Student: What is the target, and where does the binder sit?

Tutor: It is a DUF6998 domain-containing protein from Alphaproteobacteria. The binder, a nanobody, is modelled against a largely helical site with a neighbouring strand, where acidic and hydrophobic residues mix. All structures and binding effects here are predicted, not measured.

Student: The target sequence is: MGPDDAFWEDGEWVSWDEIHQQIQYKEWRAKWPNADLSLVPVFEDLISVAEDYFLATGRHLQVYGDIGELYAAITYGIRLHKNFAQGSDGRLGNDHIEVKTIAPMNTKDQTSVKLSGHFNKLLVVNISEEFEISSRMIDRASLPKTSGNILKIRWDDLA

The starting nanobody, numbered sequentially rather than by an antibody scheme, is: ELQLVESGGGLVQAGGSLTVSCAASGDIRGIGAMGWSRQAPGKERELVAEISLNGRAKYADTVKGRFTISRDNAKNTLYLQMNSLKPEDTAMYYCAAKQLFKPRYWGHWGQGTQVTVSG

Folding the sequences together gives this model.
Amino acid sequence: MGPDDAFWEDGEWVSWDEIHQQIQYKEWRAKWPNADLSLVPVFEDLISVAEDYFLATGRHLQVYGDIGELYAAITYGIRLHKNFAQGSDGRLGNDHIEVKTIAPMNTKDQTSVKLSGHFNKLLVVNISEEFEISSRMIDRASLPKTSGNILKIRWDDLA
Amino acid sequence: ELQLVESGGGLVQAGGSLTVSCAASGDIRGIGAMGWSRQAPGKERELVAEISLNGRAKYADTVKGRFTISRDNAKNTLYLQMNSLKPEDTAMYYCAAKQLFKPRYWGHWGQGTQVTVSG
């Protein structure tokens, strides 16, 4: 990198390529201001391998939970726990987020959540049979009432 | 909205080299893998090369060892370096991109750039 390829700002050299990248990422940040964009390439590789494995073998890798958590980080910016805290919980500001993934093989399009967990919001990530990914964030207060510890959540029942 | 614009096509003699480029602009959010396809007159469109965000490349057997795909994520530009060109490489070359959350779907395409290999 030569002098013509960079400029000085805030006590460090900044390349013109870094400025160009920051301009290109501004639309991503506008939609998901807290997104951890450093994980986007890992997410892409993991979902691609999961699809390739299924197409080649007819079997599913057991990685869809991890894909859903990566999705949570690269969209909402949910901070994933690094030390294997119970319940694979994440944080978003002061919110405690439970992330649950509906895998492509799940023909009922449902998952379950333990109500004994410490969370105030639930993020449900749906990975379709075509490997398309979408999500719905739900306040815990809006979940259906139940007398048990386990609540079954169907994708179509979420608003 | 996302736009993909190819450039660098042209006429080249057999055995020669050419680089085509594709600039991505507009709504680049959620772009995952990018690739090059080609279509010769009377032929079906053929995926030539694909590259992930991490730079993992895949190639069609017909171009392995001769073509190199690369991407510059900072500039959102995709490249295809074509060496040892043959008349059979003559085609319209299209830039394409997948959406990150729809990884089976090549949902974005450019207008194409013509590569013609004579001799």

The first trial is G32→K in CDR1, where glycine grazes target E44. What happens?

Tutor: It ranks far worse than its parent, meaning the best design so far. No reliable pose emerges; perhaps lysine lacks room, despite the acid nearby.

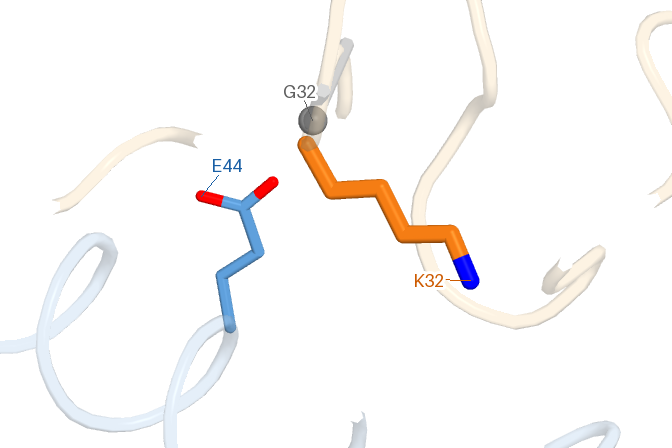
G32→K overlaid on the parent's pose near target E44, with the old residue gray, the new orange and the target blue. The close-ups each come from a single predicted structure, whose polar contacts are dashed; only those that persist from model to model count as bonds in the text.

Student: In CDR2, N54 rests on target P41 and hydrogen-bonds to target D45. What about N54→S?

Tutor: Predicted binding is stronger, and this becomes the parent. Serine keeps the hydrogen bond but leaves P41 as the pose shifts. A smaller polar group may fit more easily.

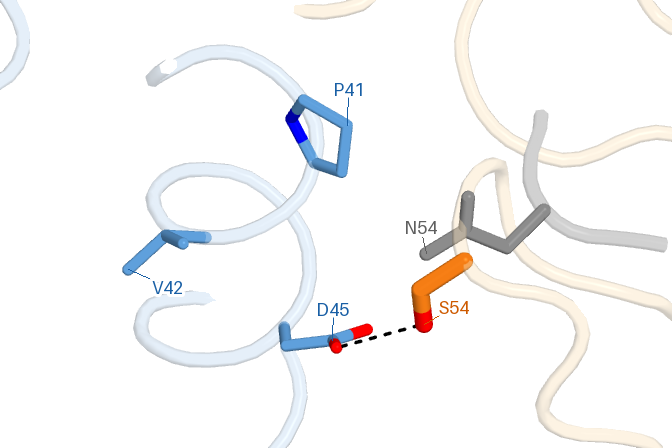
N54→S with target P41, V42 and D45.

Student: And G30→F, where the CDR1 glycine brushes target W28?

Tutor: It ranks about the same, so the parent stays. Phenylalanine packs against W28 in a shifted pose, but extra contact need not bring a gain.

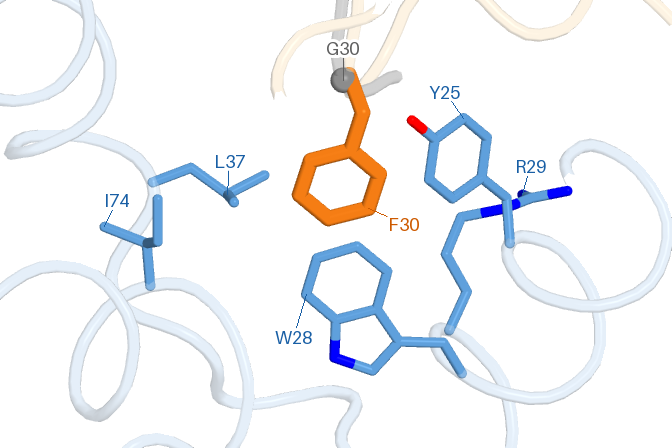
G30→F near target Y25, W28 and L37, with the parent overlaid on the new pose.

Student: What does G32→Y do beside target E44?

Tutor: Predicted binding is far weaker, with no dependable pose. Both a charged and an aromatic replacement fare badly, suggesting a need for glycine's size or backbone freedom.

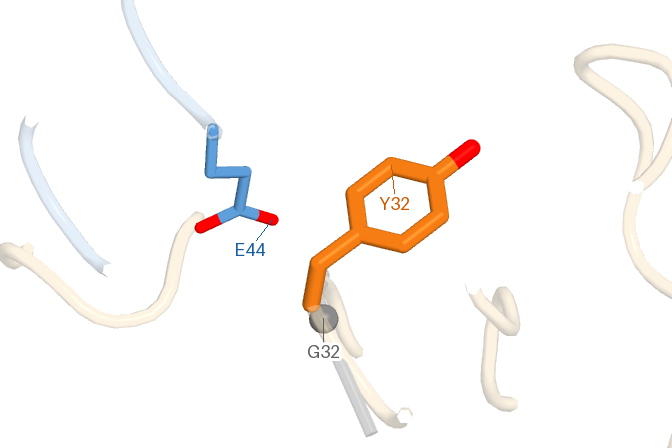
G32→Y overlaid on the parent's pose near target E44.

Student: S52→Y and Y105→T come together. In CDR2, S52 hydrogen-bonds to target D45; in CDR3, Y105 has no consistent partner.

Tutor: The pair ranks far better, and both are carried forward. The pose shifts: Y52 trades the hydrogen bond for packing against target E44 and S48, T105 skims target E132, and binder R56 gains a hydrogen bond to S48. The ring may cover the helix better, though this trial cannot divide the credit.

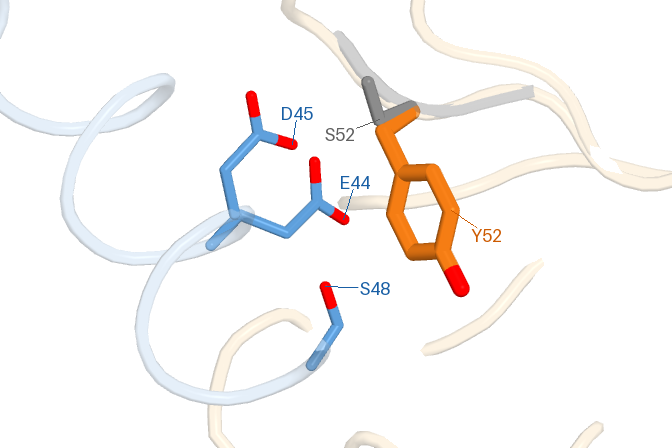
S52→Y near target E44, D45 and S48, with the parent overlaid on the new pose.

Student: That CDR2 arginine also forms a salt bridge with target D45. How does R56→E fare?

Tutor: It ranks far worse and cannot be placed confidently. Reversing the charge probably turns attraction to D45 into repulsion.

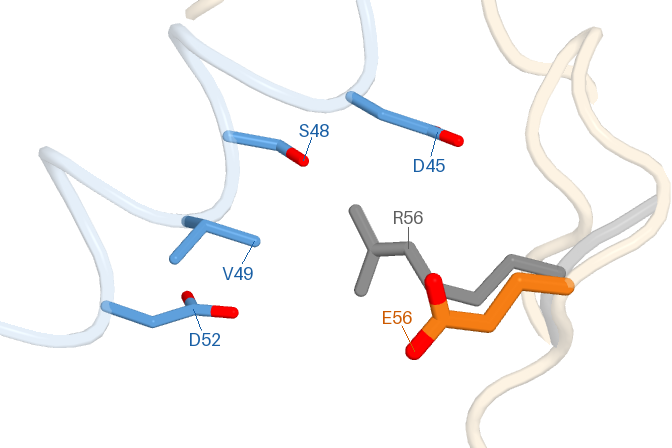
R56→E overlaid on the parent's pose near target D45, S48 and D52.

Student: Next is F101→V in CDR3. The ring lies against target F43, Y71, I74, T75 and I133, with a backbone hydrogen bond to I133.

Tutor: Binding is predicted to be much weaker, and the pose is uncertain. Valine is hydrophobic too, but probably too short to fill that pocket.

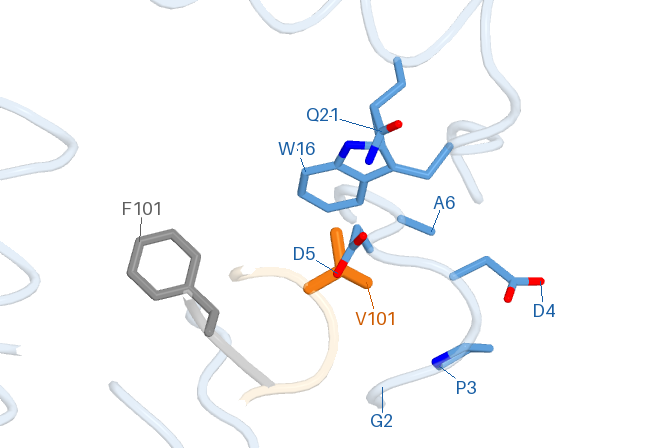
F101→V overlaid on the parent's pose, with target residues including D5, W16 and Q21.

Student: What about G32→Q, beside target E44, with L100→G, whose CDR3 leucine contacts target V40, F43 and E44?

Tutor: Together they rank far worse, without a trustworthy pose. Crowding at 32, lost packing at 100, or both could be responsible.

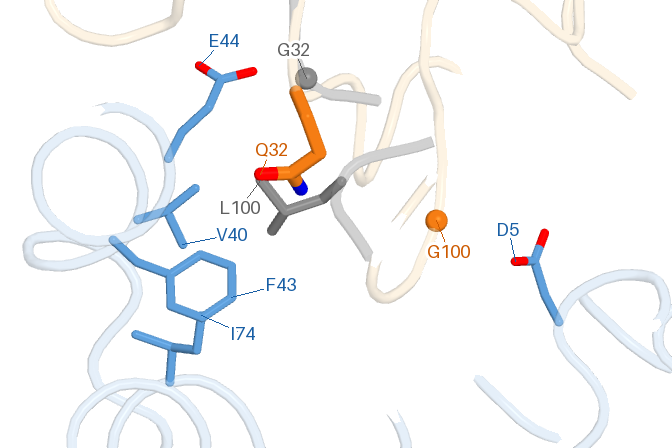
L100→G and G32→Q overlaid on the parent's pose near target V40, F43 and E44.

Student: L100→I changes that same leucine, while Y52→T replaces the ring on target E44 and S48. The result?

Tutor: Predicted binding is far weaker. In a shifted pose, T52 touches target E44 and hydrogen-bonds to D45, I100 retains only target V40, and binder F101 loses target I74. Poorer packing seems likely, but neither substitution is isolated.

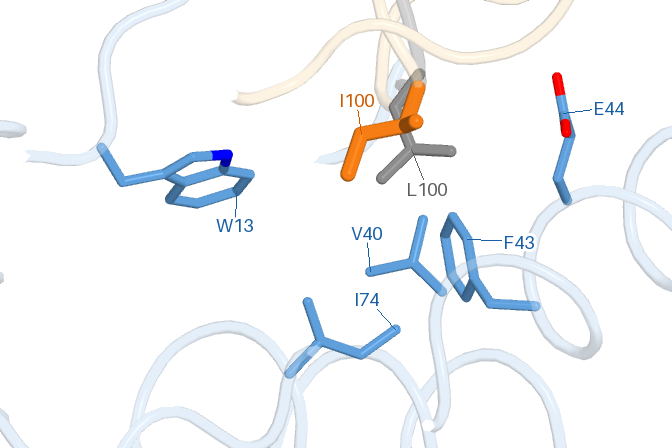
L100→I with target V40, F43, E44 and I74.

Student: How about R56→M, at the arginine that meets target D45 and S48?

Tutor: It ranks far worse, again with no reliable pose. Since a long neutral chain also fails, arginine's charge and hydrogen bonding probably matter.

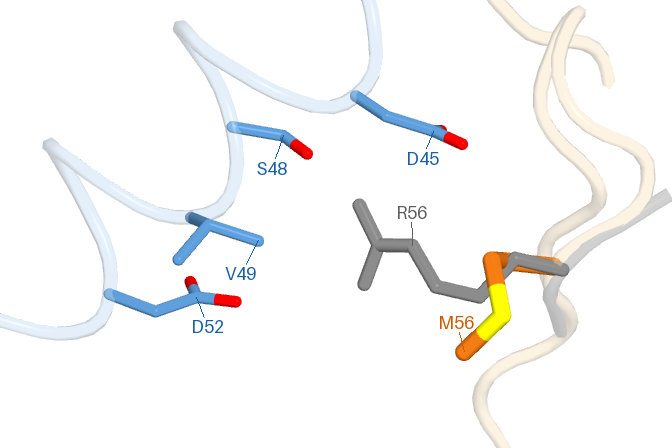
R56→M overlaid on the parent's pose near target D45, S48 and D52.

Student: Binder R29 in CDR1 has no steady contact in this parent. What does R29→I do?

Tutor: It ranks better and becomes the parent. The pose adjusts, and isoleucine settles against target Y25 and W28, whose rings plausibly suit a hydrophobic neighbour.

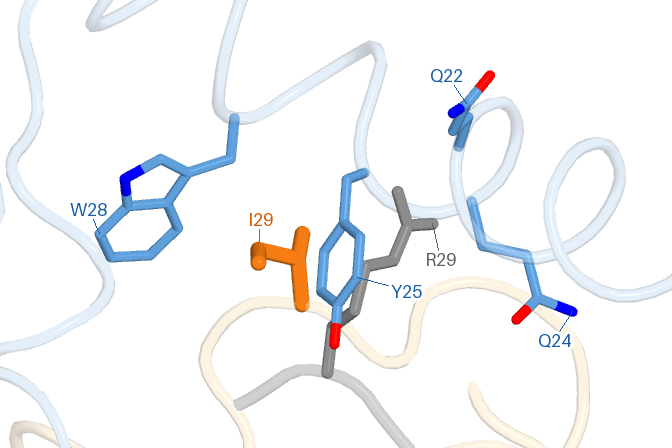
R29→I with target Q24, Y25 and W28.

Student: And A33→R, where the CDR1 alanine makes a backbone hydrogen bond to target E44?

Tutor: Predicted binding is weaker. Arginine keeps that bond and adds one to target S48, so the contacts do not explain the loss.

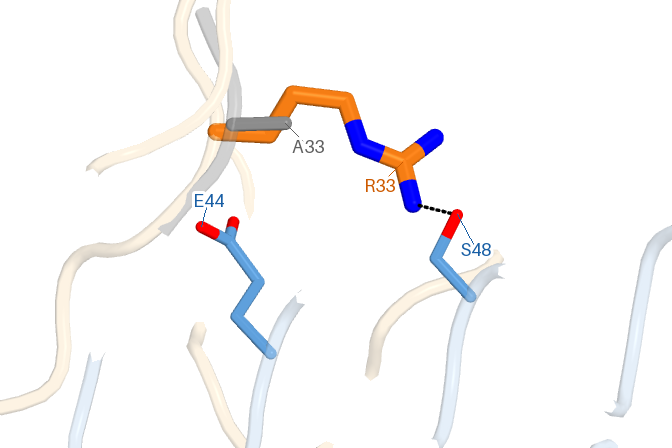
A33→R with target E44 and S48.

Student: S54→T adds a methyl group to the serine that hydrogen-bonds to target D45. What follows?

Tutor: The variant ranks far worse. The bond survives, and threonine presses against target F7, P41 and D45 as the pose moves. With serine also beating asparagine, space here seems tight.

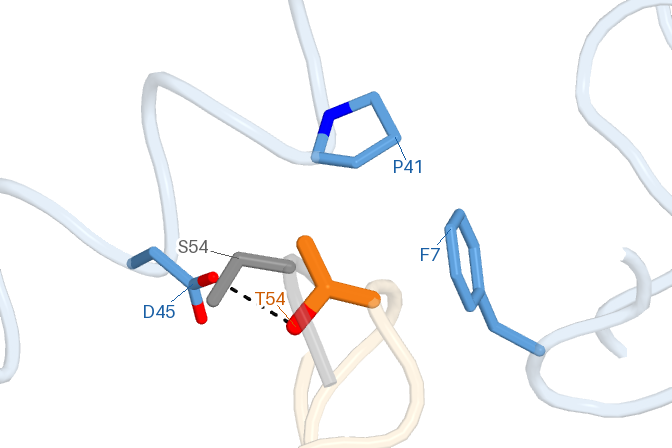
S54→T with target F7, P41 and D45.

Student: What about Y52→S alone, replacing the ring against target E44 and S48?

Tutor: It ranks worse. Serine regains its hydrogen bond to target D45, apparently worth less than the packing. This supports tyrosine's contribution to the earlier pair, while T105's remains unknown.

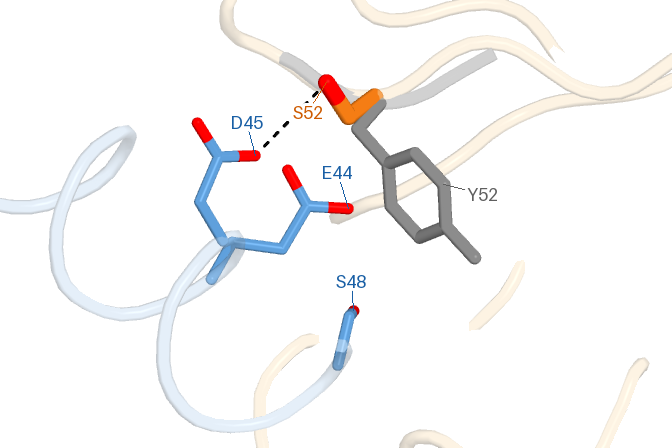
Y52→S with target E44, D45 and S48.

Student: How does L100→W fare, where leucine meets target V40, F43 and E44?

Tutor: Expected binding is far weaker. Tryptophan contacts target W28, L37, V40 and I74 in a shifted pose. Despite some gains elsewhere, binder F101 loses target F43 and binder I28 loses target Q24. The bulky ring may displace useful packing.

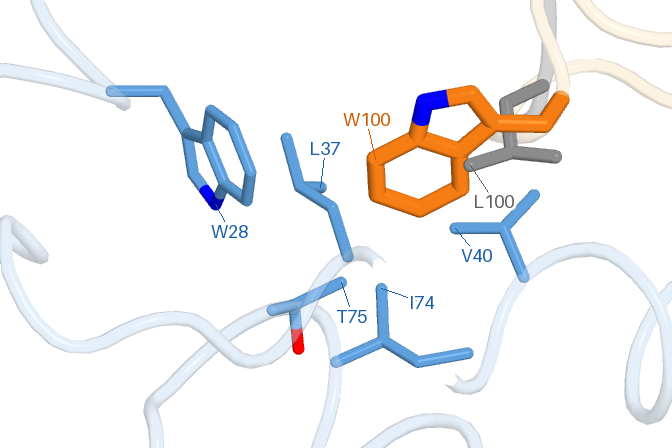
L100→W near target W28, L37, V40 and I74, with the parent overlaid on the new pose.

Student: In CDR3, R104 lies along target E51, E130 and F131, forming salt bridges with both glutamates. And R104→K?

Tutor: Predicted binding is essentially unchanged, and arginine stays. Lysine keeps the packing and the E130 bridge, so either positive side chain seems adequate.

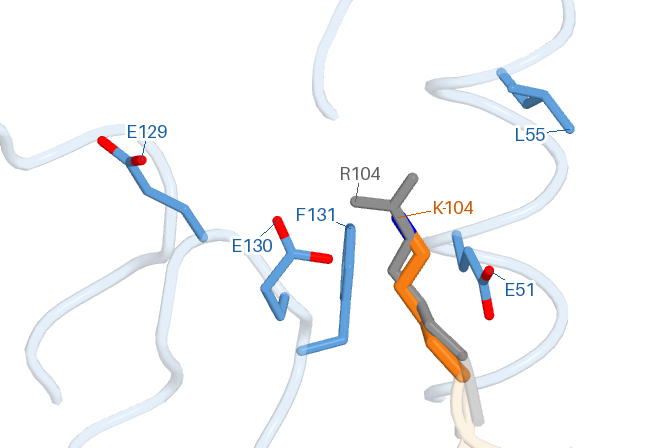
R104→K with target E51, E130 and F131.

Student: What of I29→L, against target Y25 and W28?

Tutor: It ranks about level, so isoleucine remains. Leucine touches target E27 and W28, while binder I28 gains a backbone hydrogen bond to target Q24. Either hydrophobic shape appears acceptable.

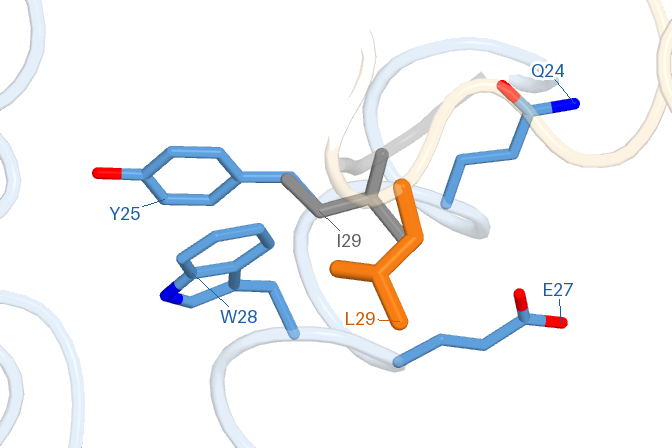
I29→L with target Q24, Y25, E27 and W28.

Student: Which design is best overall?

Tutor: The one carrying R29→I, S52→Y, N54→S and Y105→T. It ranks far better than the start, with a confidently predicted interface.

Its sequence is: ELQLVESGGGLVQAGGSLTVSCAASGDIIGIGAMGWSRQAPGKERELVAEIYLSGRAKYADTVKGRFTISRDNAKNTLYLQMNSLKPEDTAMYYCAAKQLFKPRTWGHWGQGTQVTVSG

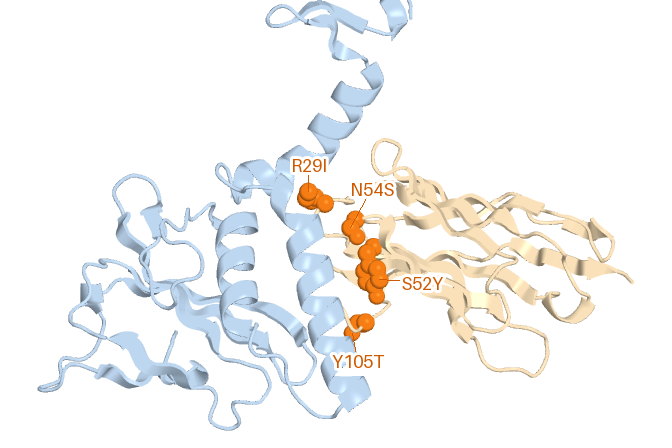
The final complex, with the target pale blue, the binder pale orange and side chains differing from the start as orange spheres.

Student: So what does this target want from a binder?

Tutor: The predictions favor well-fitted hydrophobic packing: F101 in the pocket around target F43, Y71 and I133, leucine beside it at 100, tyrosine at 52 against the helix, and isoleucine or leucine at 29 on target W28.

They also favor positive charges facing the acids, especially R56 at target D45, with arginine or lysine at 104 near target E130. Binder K58 pairs with target D52, though no trial tests it.

Small residues rank best at binder G32, A33 and S54. The predictions argue against enlarging those, removing the positive charge at 56, shrinking 101 or putting tryptophan at 100, even where a substitution adds contacts.